Engineer: The target is a minor capsid protein, or possibly one domain of it: MNILDIFGDHTITAWQTVQTAYGPKKGPERLIQGCMVVEENKLVRDSNGAEIVSTAQAAIPPEAKQDLEPGTMVRLPSGRETTVISVESVEPLSLPLPSFVRLNLA

The starting nanobody, numbered sequentially along the chain, is: QVQLVESGGGLVQAGDSLRLSCAASGRTSRVLTYAWFRQAPGKEREFVAAIFVRSGDTYYADSVRGRFTISKDNAKNTVNLRMNSLKSEDTAIYYCAAAGPIVSRDGSDENDYGYWGQGTQVTVSS

Predicted starting complex, target first:
Amino acid sequence: MNILDIFGDHTITAWQTVQTAYGPKKGPERLIQGCMVVEENKLVRDSNGAEIVSTAQAAIPPEAKQDLEPGTMVRLPSGRETTVISVESVEPLSLPLPSFVRLNLA
Amino acid sequence: QVQLVESGGGLVQAGDSLRLSCAASGRTSRVLTYAWFRQAPGKEREFVAAIFVRSGDTYYADSVRGRFTISKDNAKNTVNLRMNSLKSEDTAIYYCAAAGPIVSRDGSDENDYGYWGQGTQVTVSS
């Protein structure tokens, strides 16, 4: 049983920036259902090791990891738009605890 | 994995109603979107309707909006398509499809669906 199967009733929207001859453009939006979003401030490290404040965190289904790399744009259930700072895979080692992916959002 | 079995197709006259059912079995807990697609002879498969399991939101192709209703019976784990005011243009094989958490905004991109039924024929005579 995955904890997101019980508690993950949030949907986030994600899109990439696509480079074109006329500069960066918004790519197609993807809905990612089955998420759990908390909007609170948390000190995290970005991909370069710099400290940054994350204003929201999301647990997302593992299937979505490859669509949610750092820099991906995200719209939260609240309507607020932000970006992915970092992505963590959470895979419990010794118990029948569910795997999930944690996003730290700007 | 997930198995989908459609039923309820048949031959009807224009103006009639018909109800399709899709029975879902297997590991359905990770299925978060169900949809119906259809393919008329000589044409590309096209989106008909989608239902998002968690929110209950539904989306319809413009050609069927107001005539067709998608619904899900959670107790029976079936997805239904009620088709009213049928037209000859609705003649097609109707497919049930299932996807996990990631889809386009209205569920209309067939490439997002990893599980498909065998299809059920609907024929509407004039």
């Amino acid at each position: 049983m995955n904890i997101l199967d019980i508690f993950g009733d949030h949907t986030i929207t994600a899109w990439q920036t696509v480079q074109t001859a006329y500069g960066p453009k918004k790519g197609p939006e993807r809905l990612i259902q089955g998420c759990m979003v908390v909007e609170e401030n948390k000190l995290v490290r970005d991909s370069n090791g710099a400290e940054i404040v994350s204003t929201a965190q999301a647990a997302i289904p593992p299937e979505a990891k490859q669509d949610l790399e750092p820099g991906t744009m995200v719209r939260l259930p609240s309507g607020r738009e932000t970006t992915v700072i970092s992505v963590e895979s959470v895979e419990p080692l010794s118990l029948p605890l569910p795997s999930f992916v944690r996003l730290n959002l700007a | 994995q997930v198995q989908l079995v459609e039923s309820g197709g048949g031959l009807v006259q224009a103006g009639d109603s018909l109800r399709l059912s899709c029975a879902a079995s297997g590991r359905t807990s990770r299925v978060l979107t169900y949809a119906w697609f259809r393919q008329a002879p000589g044409k590309e498969r096209e989106f008909v309707a989608a239902i998002f399991v968690r929110s209950g939101d539904t989306y319809y192709a413009d050609s069927v909006r107001g005539r067709f209703t998608i619904s899900k019976d959670n107790a029976k784990n079936t997805v239904n398509l009620r088709m009213n005011s049928l037209k000859s243009e609705d003649t097609a094989i109707y497919y049930c499809a299932a996807a996990g958490p990631i889809v386009s905004r209205d569920g209309s991109d067939e490439n997002d669906y990893g599980y498909w039924g065998q299809g059920t024929q609907v024929t509407v005579s004039s």

Analyst: All structures and effects on binding here are computed predictions, not measurements.

Engineer: How does L32I, in the binder's CDR1, affect the favourability of binding?

Analyst: It is predicted to go down. L32 rests against the target's Q33, and with isoleucine the complex has no reliable placement. Isoleucine branches closer to the backbone, so the trouble may be shape. We keep the starting sequence as the working design.

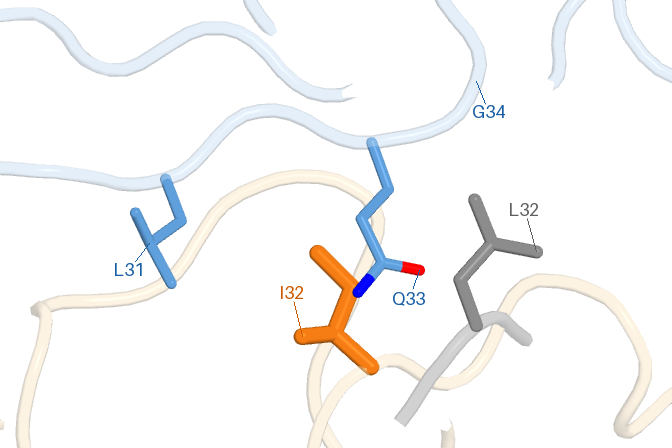
L32I beside the target's L31, Q33 and G34, with the old side chain gray, the new one orange and target residues blue. These views use one predicted model apiece and draw its polar contacts as dashes; the text goes by what most predictions agree on, which may be fewer bonds.

Engineer: True or false: a candidate with F52G and R54N in CDR2 would outperform the working design.

Analyst: False, it is predicted to underperform. F52 lies against the target's L31 and Q33, while R54 hydrogen-bonds to the backbone of target L4, D5 and G8. Glycine only grazes Q33, and the shorter asparagine hardly reaches G8. Binder P101 gains a backbone hydrogen bond to Q33, but I102 and R105 lose some packing. Either truncation could be responsible.

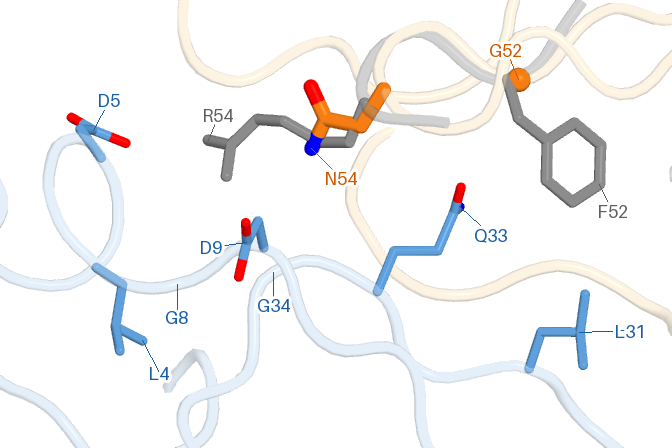
F52G and R54N with the target's L4, D5, G8, L31 and Q33.

Engineer: What's the verdict on T33E in CDR1 with S104Q in CDR3?

Analyst: Unfavourable, with much weaker predicted binding. T33 hydrogen-bonds to the target's Q33, whereas S104 only brushes target E29, R30 and L31. The candidate finds no dependable pose. A longer, charged glutamate may disrupt that hydrogen bond, but glutamine's share in the loss is unknown.

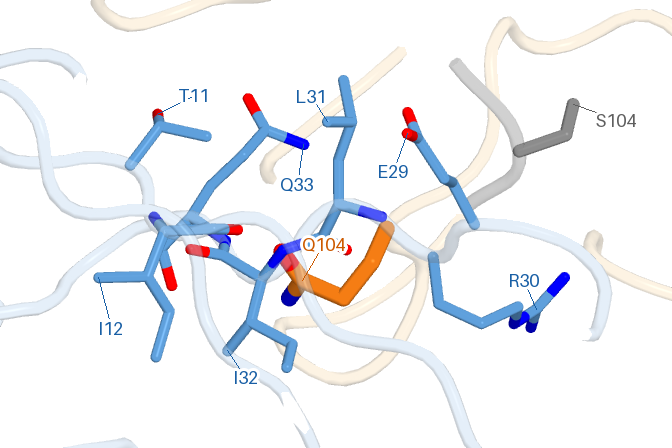
S104Q, laid onto the earlier design's pose, near the target's E29, R30 and L31.

Engineer: Tell me whether I102T with G114A, both in CDR3, gains or loses affinity.

Analyst: It gains predicted affinity and becomes the working design. I102 sits against the target's R30, I32, E63 and A64. Threonine keeps R30 and I32 and exchanges the others for D67. A small side chain with a hydroxyl plausibly suits this partly charged site. Position 114 makes no consistent contact before or after, though alanine could affect the loop's shape, so neither substitution gets sole credit.

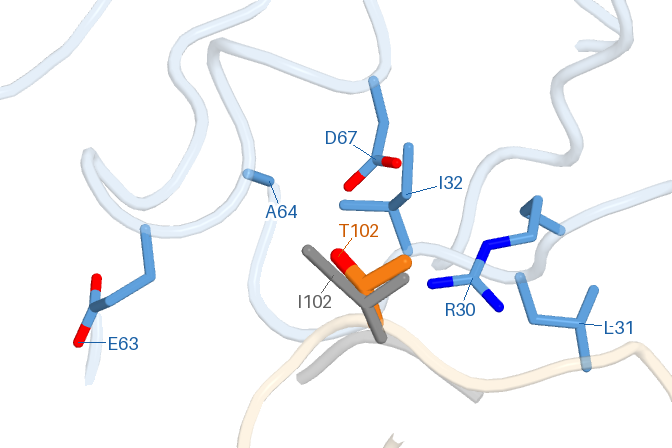
I102T among the target's R30, I32, E63, A64 and D67.

Engineer: Does T102F with R105H, in CDR3, help or hurt?

Analyst: It hurts predicted binding badly, and no convincing complex forms. Phenylalanine may be too large for threonine's place among target R30, I32 and D67. R105 lies along target E29 and L31 and forms a salt bridge with E29, though it is also near the like-charged target R75. Mostly neutral histidine is unlikely to keep that bridge, but the effects can't be separated.

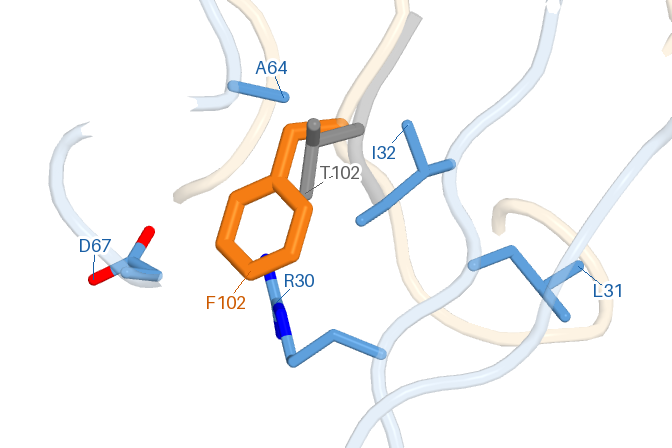
T102F with the target's R30, I32, A64 and D67.

Engineer: How is the favourability of binding affected by R30D in CDR1 and V53D in CDR2?

Analyst: It is predicted to be about the same, so the working design stands. The binder's R30 has a salt bridge to target E63, while aspartate there finds no lasting partner. V53 only skims target Q33, but D53 makes a backbone hydrogen bond to it, as does binder R54. Binder R105 slips off target L31. Either the bridge matters little or the new bonds offset its loss.

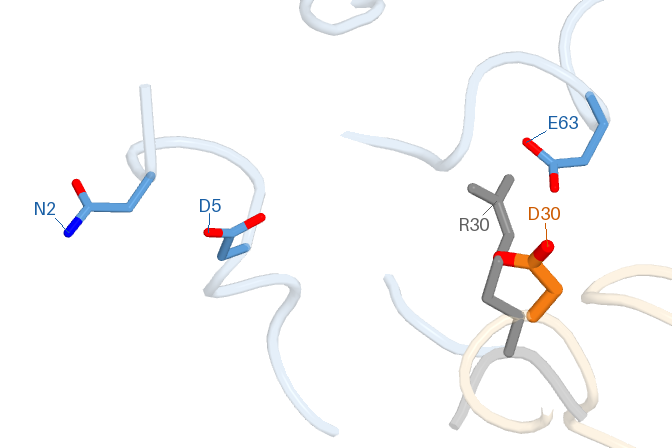
The binder's R30D with the target's N2, D5 and E63.

Engineer: True or false: S29N in CDR1 with P101H in CDR3 would outperform the working design.

Analyst: False, it is predicted to fall far short. S29 has only a glancing contact with target D5, and asparagine has no stable one. P101 makes a backbone-to-backbone hydrogen bond with target Q33 and nestles against P61 and E63. Histidine keeps that bond, leans on Q33 and P61, and hydrogen-bonds to E63, while binder R105 leaves target L31. These contacts don't explain so large a drop. Proline's rigidity may be what is missing.

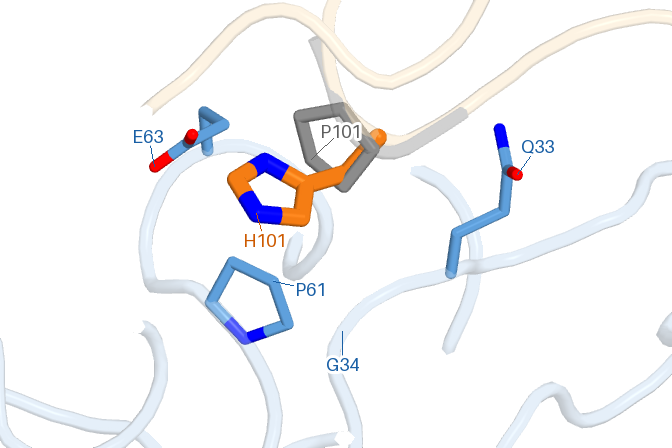
P101H with the target's Q33, G34, P61 and E63.

Engineer: What's the verdict on R54K in CDR2 with T102W in CDR3?

Analyst: Unfavourable, with far weaker predicted binding and no trustworthy pose. Lysine keeps the charge but lacks the guanidinium group that suits R54's hydrogen bonding to the target backbone at D5 and G8. Tryptophan puts a large ring where threonine meets target R30, I32 and D67. As with phenylalanine, I suspect crowding, though neither ring is tested alone.

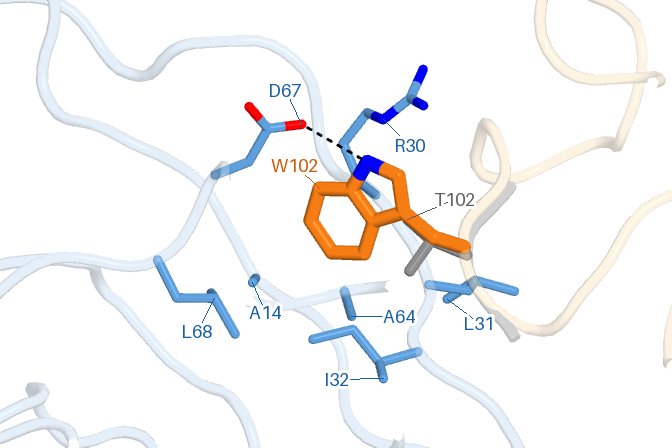
T102W with the target's R30, I32, A64, D67 and L68.

Engineer: Tell me whether S29D in CDR1 with P101K in CDR3 gains or loses affinity.

Analyst: It loses a great deal of predicted affinity, and its placement becomes uncertain. Aspartate puts a negative charge where serine grazes target D5, which could repel. Lysine might seem a match for target E63, but it replaces the compact ring lying against P61 and E63 with a long, flexible chain.

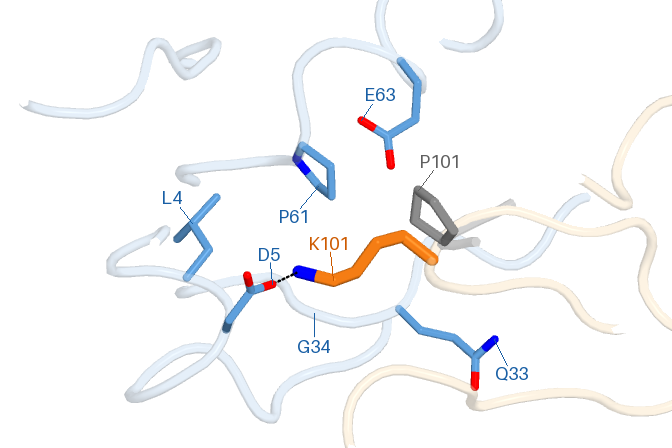
P101K with the target's Q33, G34, P61 and E63.

Engineer: Does L32Y in CDR1 help or hurt?

Analyst: It helps predicted binding, and this candidate is now the working design. Leucine's packing is limited to target Q33, whereas tyrosine extends over G34 and P61 too. Binder R54 also picks up a hydrogen bond to the backbone of target L4. Given the isoleucine result, the site seems to prefer a broad, flat side chain to one branched near the backbone.

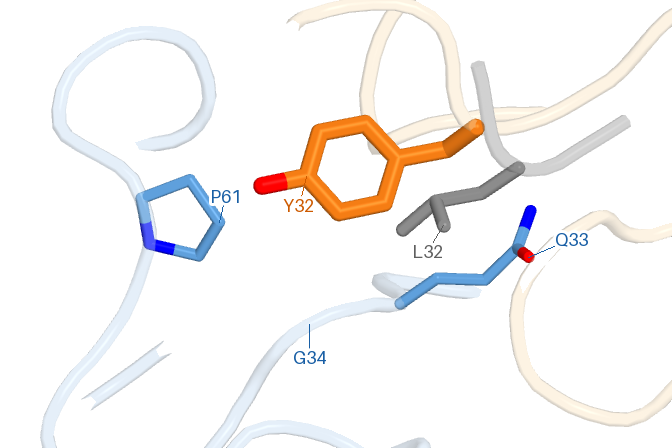
L32Y with the target's Q33, G34 and P61.

Engineer: How do P101N and T102G in CDR3 affect the favourability of binding?

Analyst: It is predicted to go down sharply. Asparagine leaves proline's partners, target P61 and E63, for I32 and Q33, and hydrogen-bonds to the Q33 backbone. Glycine gives up threonine's packing on target R30, I32 and D67, and the hydrogen bond it now shows to D67, making backbone bonds to target R30 and L31 instead.

Elsewhere, binder Y32 gains hydrogen bonds to target Q33 and E63 but leaves G34, binder R54 meets Q33, and binder R30 loses its bridge to E63. The new bonds apparently can't make up for lost packing and a probably floppier loop.

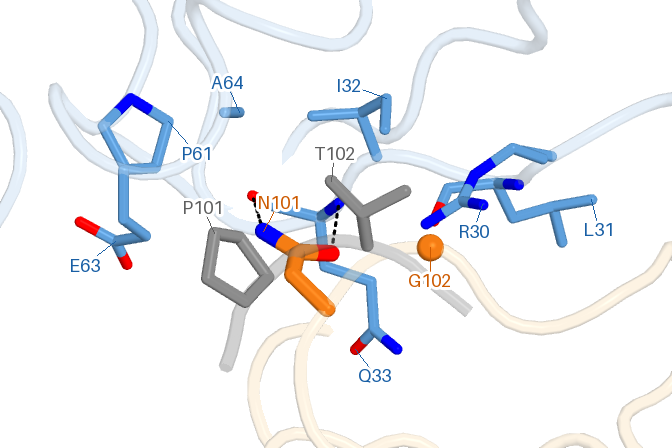
P101N and T102G with the target's R30, L31, I32, Q33, P61 and E63.

Engineer: True or false: F52G in CDR2 with V103L in CDR3 would outperform the working design.

Analyst: False, it is predicted to do much worse. Leucine preserves valine's backbone hydrogen bond with target L31, but glycine again removes the ring covering L31 and Q33, leaving only a faint touch on Q33. Binder R54 loses target L4, and T102 loses target I32 and D67. Both F52G candidates fare poorly, which suggests the ring matters, though leucine may contribute.

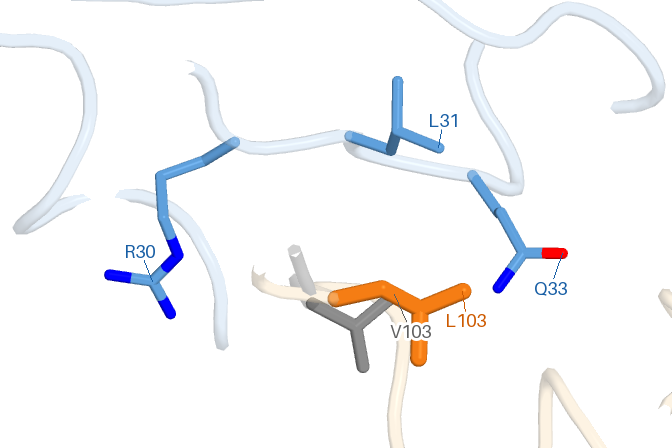
V103L with the target's R30, L31 and Q33.

Engineer: What's the verdict on V103T with R105P in CDR3?

Analyst: Favourable: predicted binding improves, and both enter the working design. Threonine, branched like valine, keeps the backbone bond with target L31. Proline trades arginine's salt bridge with target E29 for packing against it, and binder Y32 gains a backbone hydrogen bond to target Q33. So that bridge appears dispensable. Proline may stiffen the loop, or removing the charge near target R75 may help, but threonine could matter too.

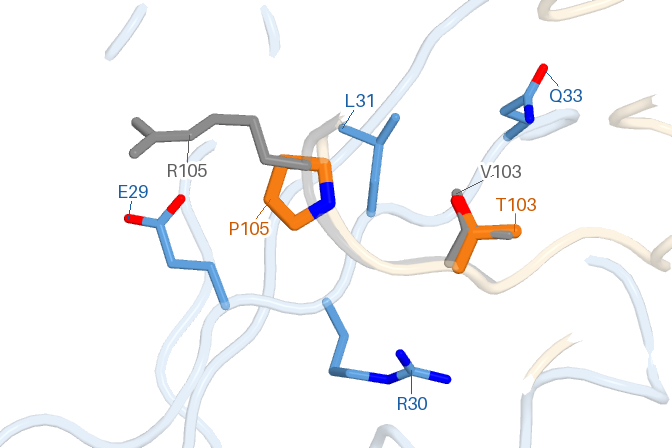
V103T and R105P with the target's E29, R30, L31 and Q33.

Engineer: Tell me whether A99G with P101I, in CDR3, gains or loses affinity.

Analyst: It loses predicted affinity heavily, with no credible pose. A99 has no persistent target contact, although glycine could loosen the loop's base. Isoleucine replaces the proline that bonds to the backbone of target Q33 and fits against P61 and E63. This pair alone can't tell us which is responsible.

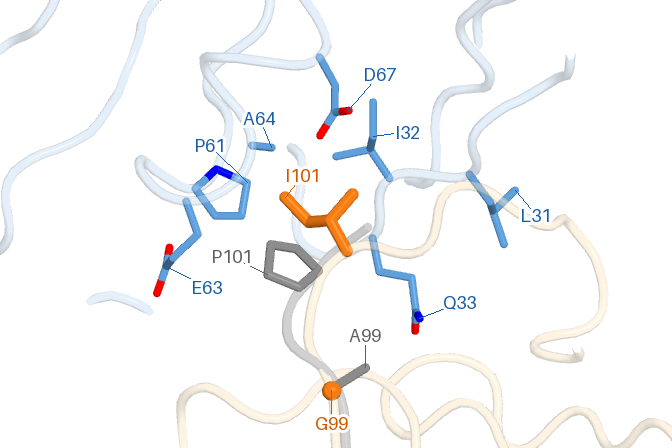
A99G and P101I, laid onto the earlier design's pose, with the target's Q33, P61 and E63.

Engineer: Does P101I by itself help or hurt?

Analyst: It hurts predicted binding greatly, again leaving the pose unresolved, so A99G isn't needed for the loss. Hydrophobicity alone seems insufficient beside target P61 and E63. Histidine, lysine and asparagine also appear in much poorer candidates, consistent with proline's ring shaping the backbone to meet target Q33.

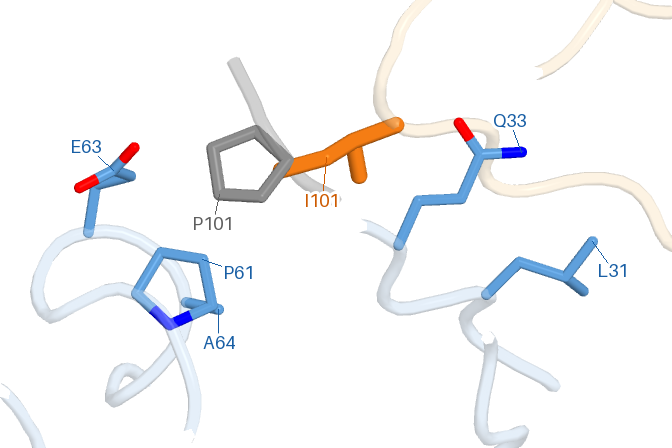
P101I with the target's L31, Q33, P61, E63 and A64.

Engineer: How is the favourability of binding affected by T103D in CDR3?

Analyst: It is predicted to drop steeply, and the complex has no settled arrangement. T103 bonds to target L31 through its backbone, so that contact doesn't directly explain the loss. Valine and threonine both favour an extended backbone. Aspartate favours it less and puts a charge near the hydrophobic L31. The working design keeps threonine.

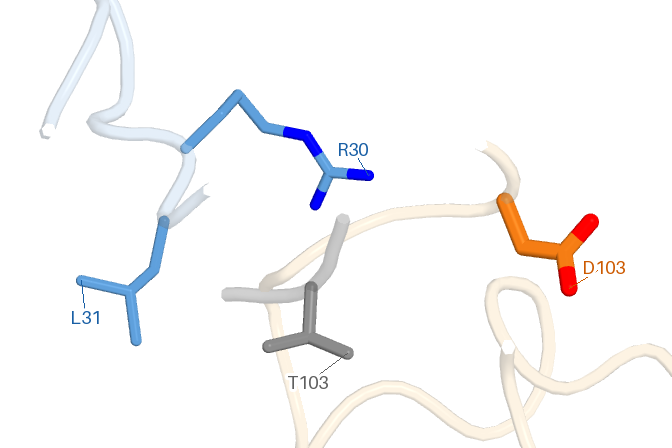
T103D, laid onto the earlier design's pose, with the target's R30 and L31.

Engineer: Which design comes out best?

Analyst: The one carrying L32Y, I102T, V103T, R105P and G114A. It has a confidently modelled interface and is predicted to bind far better than the start: QVQLVESGGGLVQAGDSLRLSCAASGRTSRVYTYAWFRQAPGKEREFVAAIFVRSGDTYYADSVRGRFTISKDNAKNTVNLRMNSLKSEDTAIYYCAAAGPTTSPDGSDENDYAYWGQGTQVTVSS

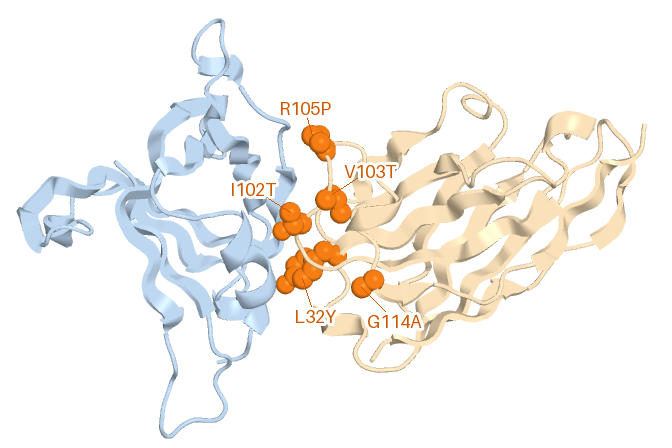
The whole final complex, with the target pale blue, the binder pale orange and side chains that differ from the start as orange spheres.

Engineer: What does this target want from a binder?

Analyst: The predictions favour a CDR3 that pairs its backbone with the target's strand at L31 and Q33. That calls for proline at binder position 101, a compact residue such as threonine at 102 facing target R30, I32 and D67, and an uncharged, beta-branched residue at 103. Proline suits 105, against target E29.

Around target Q33, they favour aromatic rings at binder positions 32 and 52, with T33 supplying a hydrogen bond. Binder R30 and D112 form salt bridges with target E63 and R30 respectively, although the first can be lost in a candidate that ties, and the second is untested.

The clearest things to avoid are replacing P101, aspartate at 103 and isoleucine at 32. On evidence from paired substitutions only, the predictions also discourage large rings or glycine at 102, glycine at 52, glutamate at 33 and replacing R54. Overall, shape and backbone fit appear to count for more than extra polar contacts.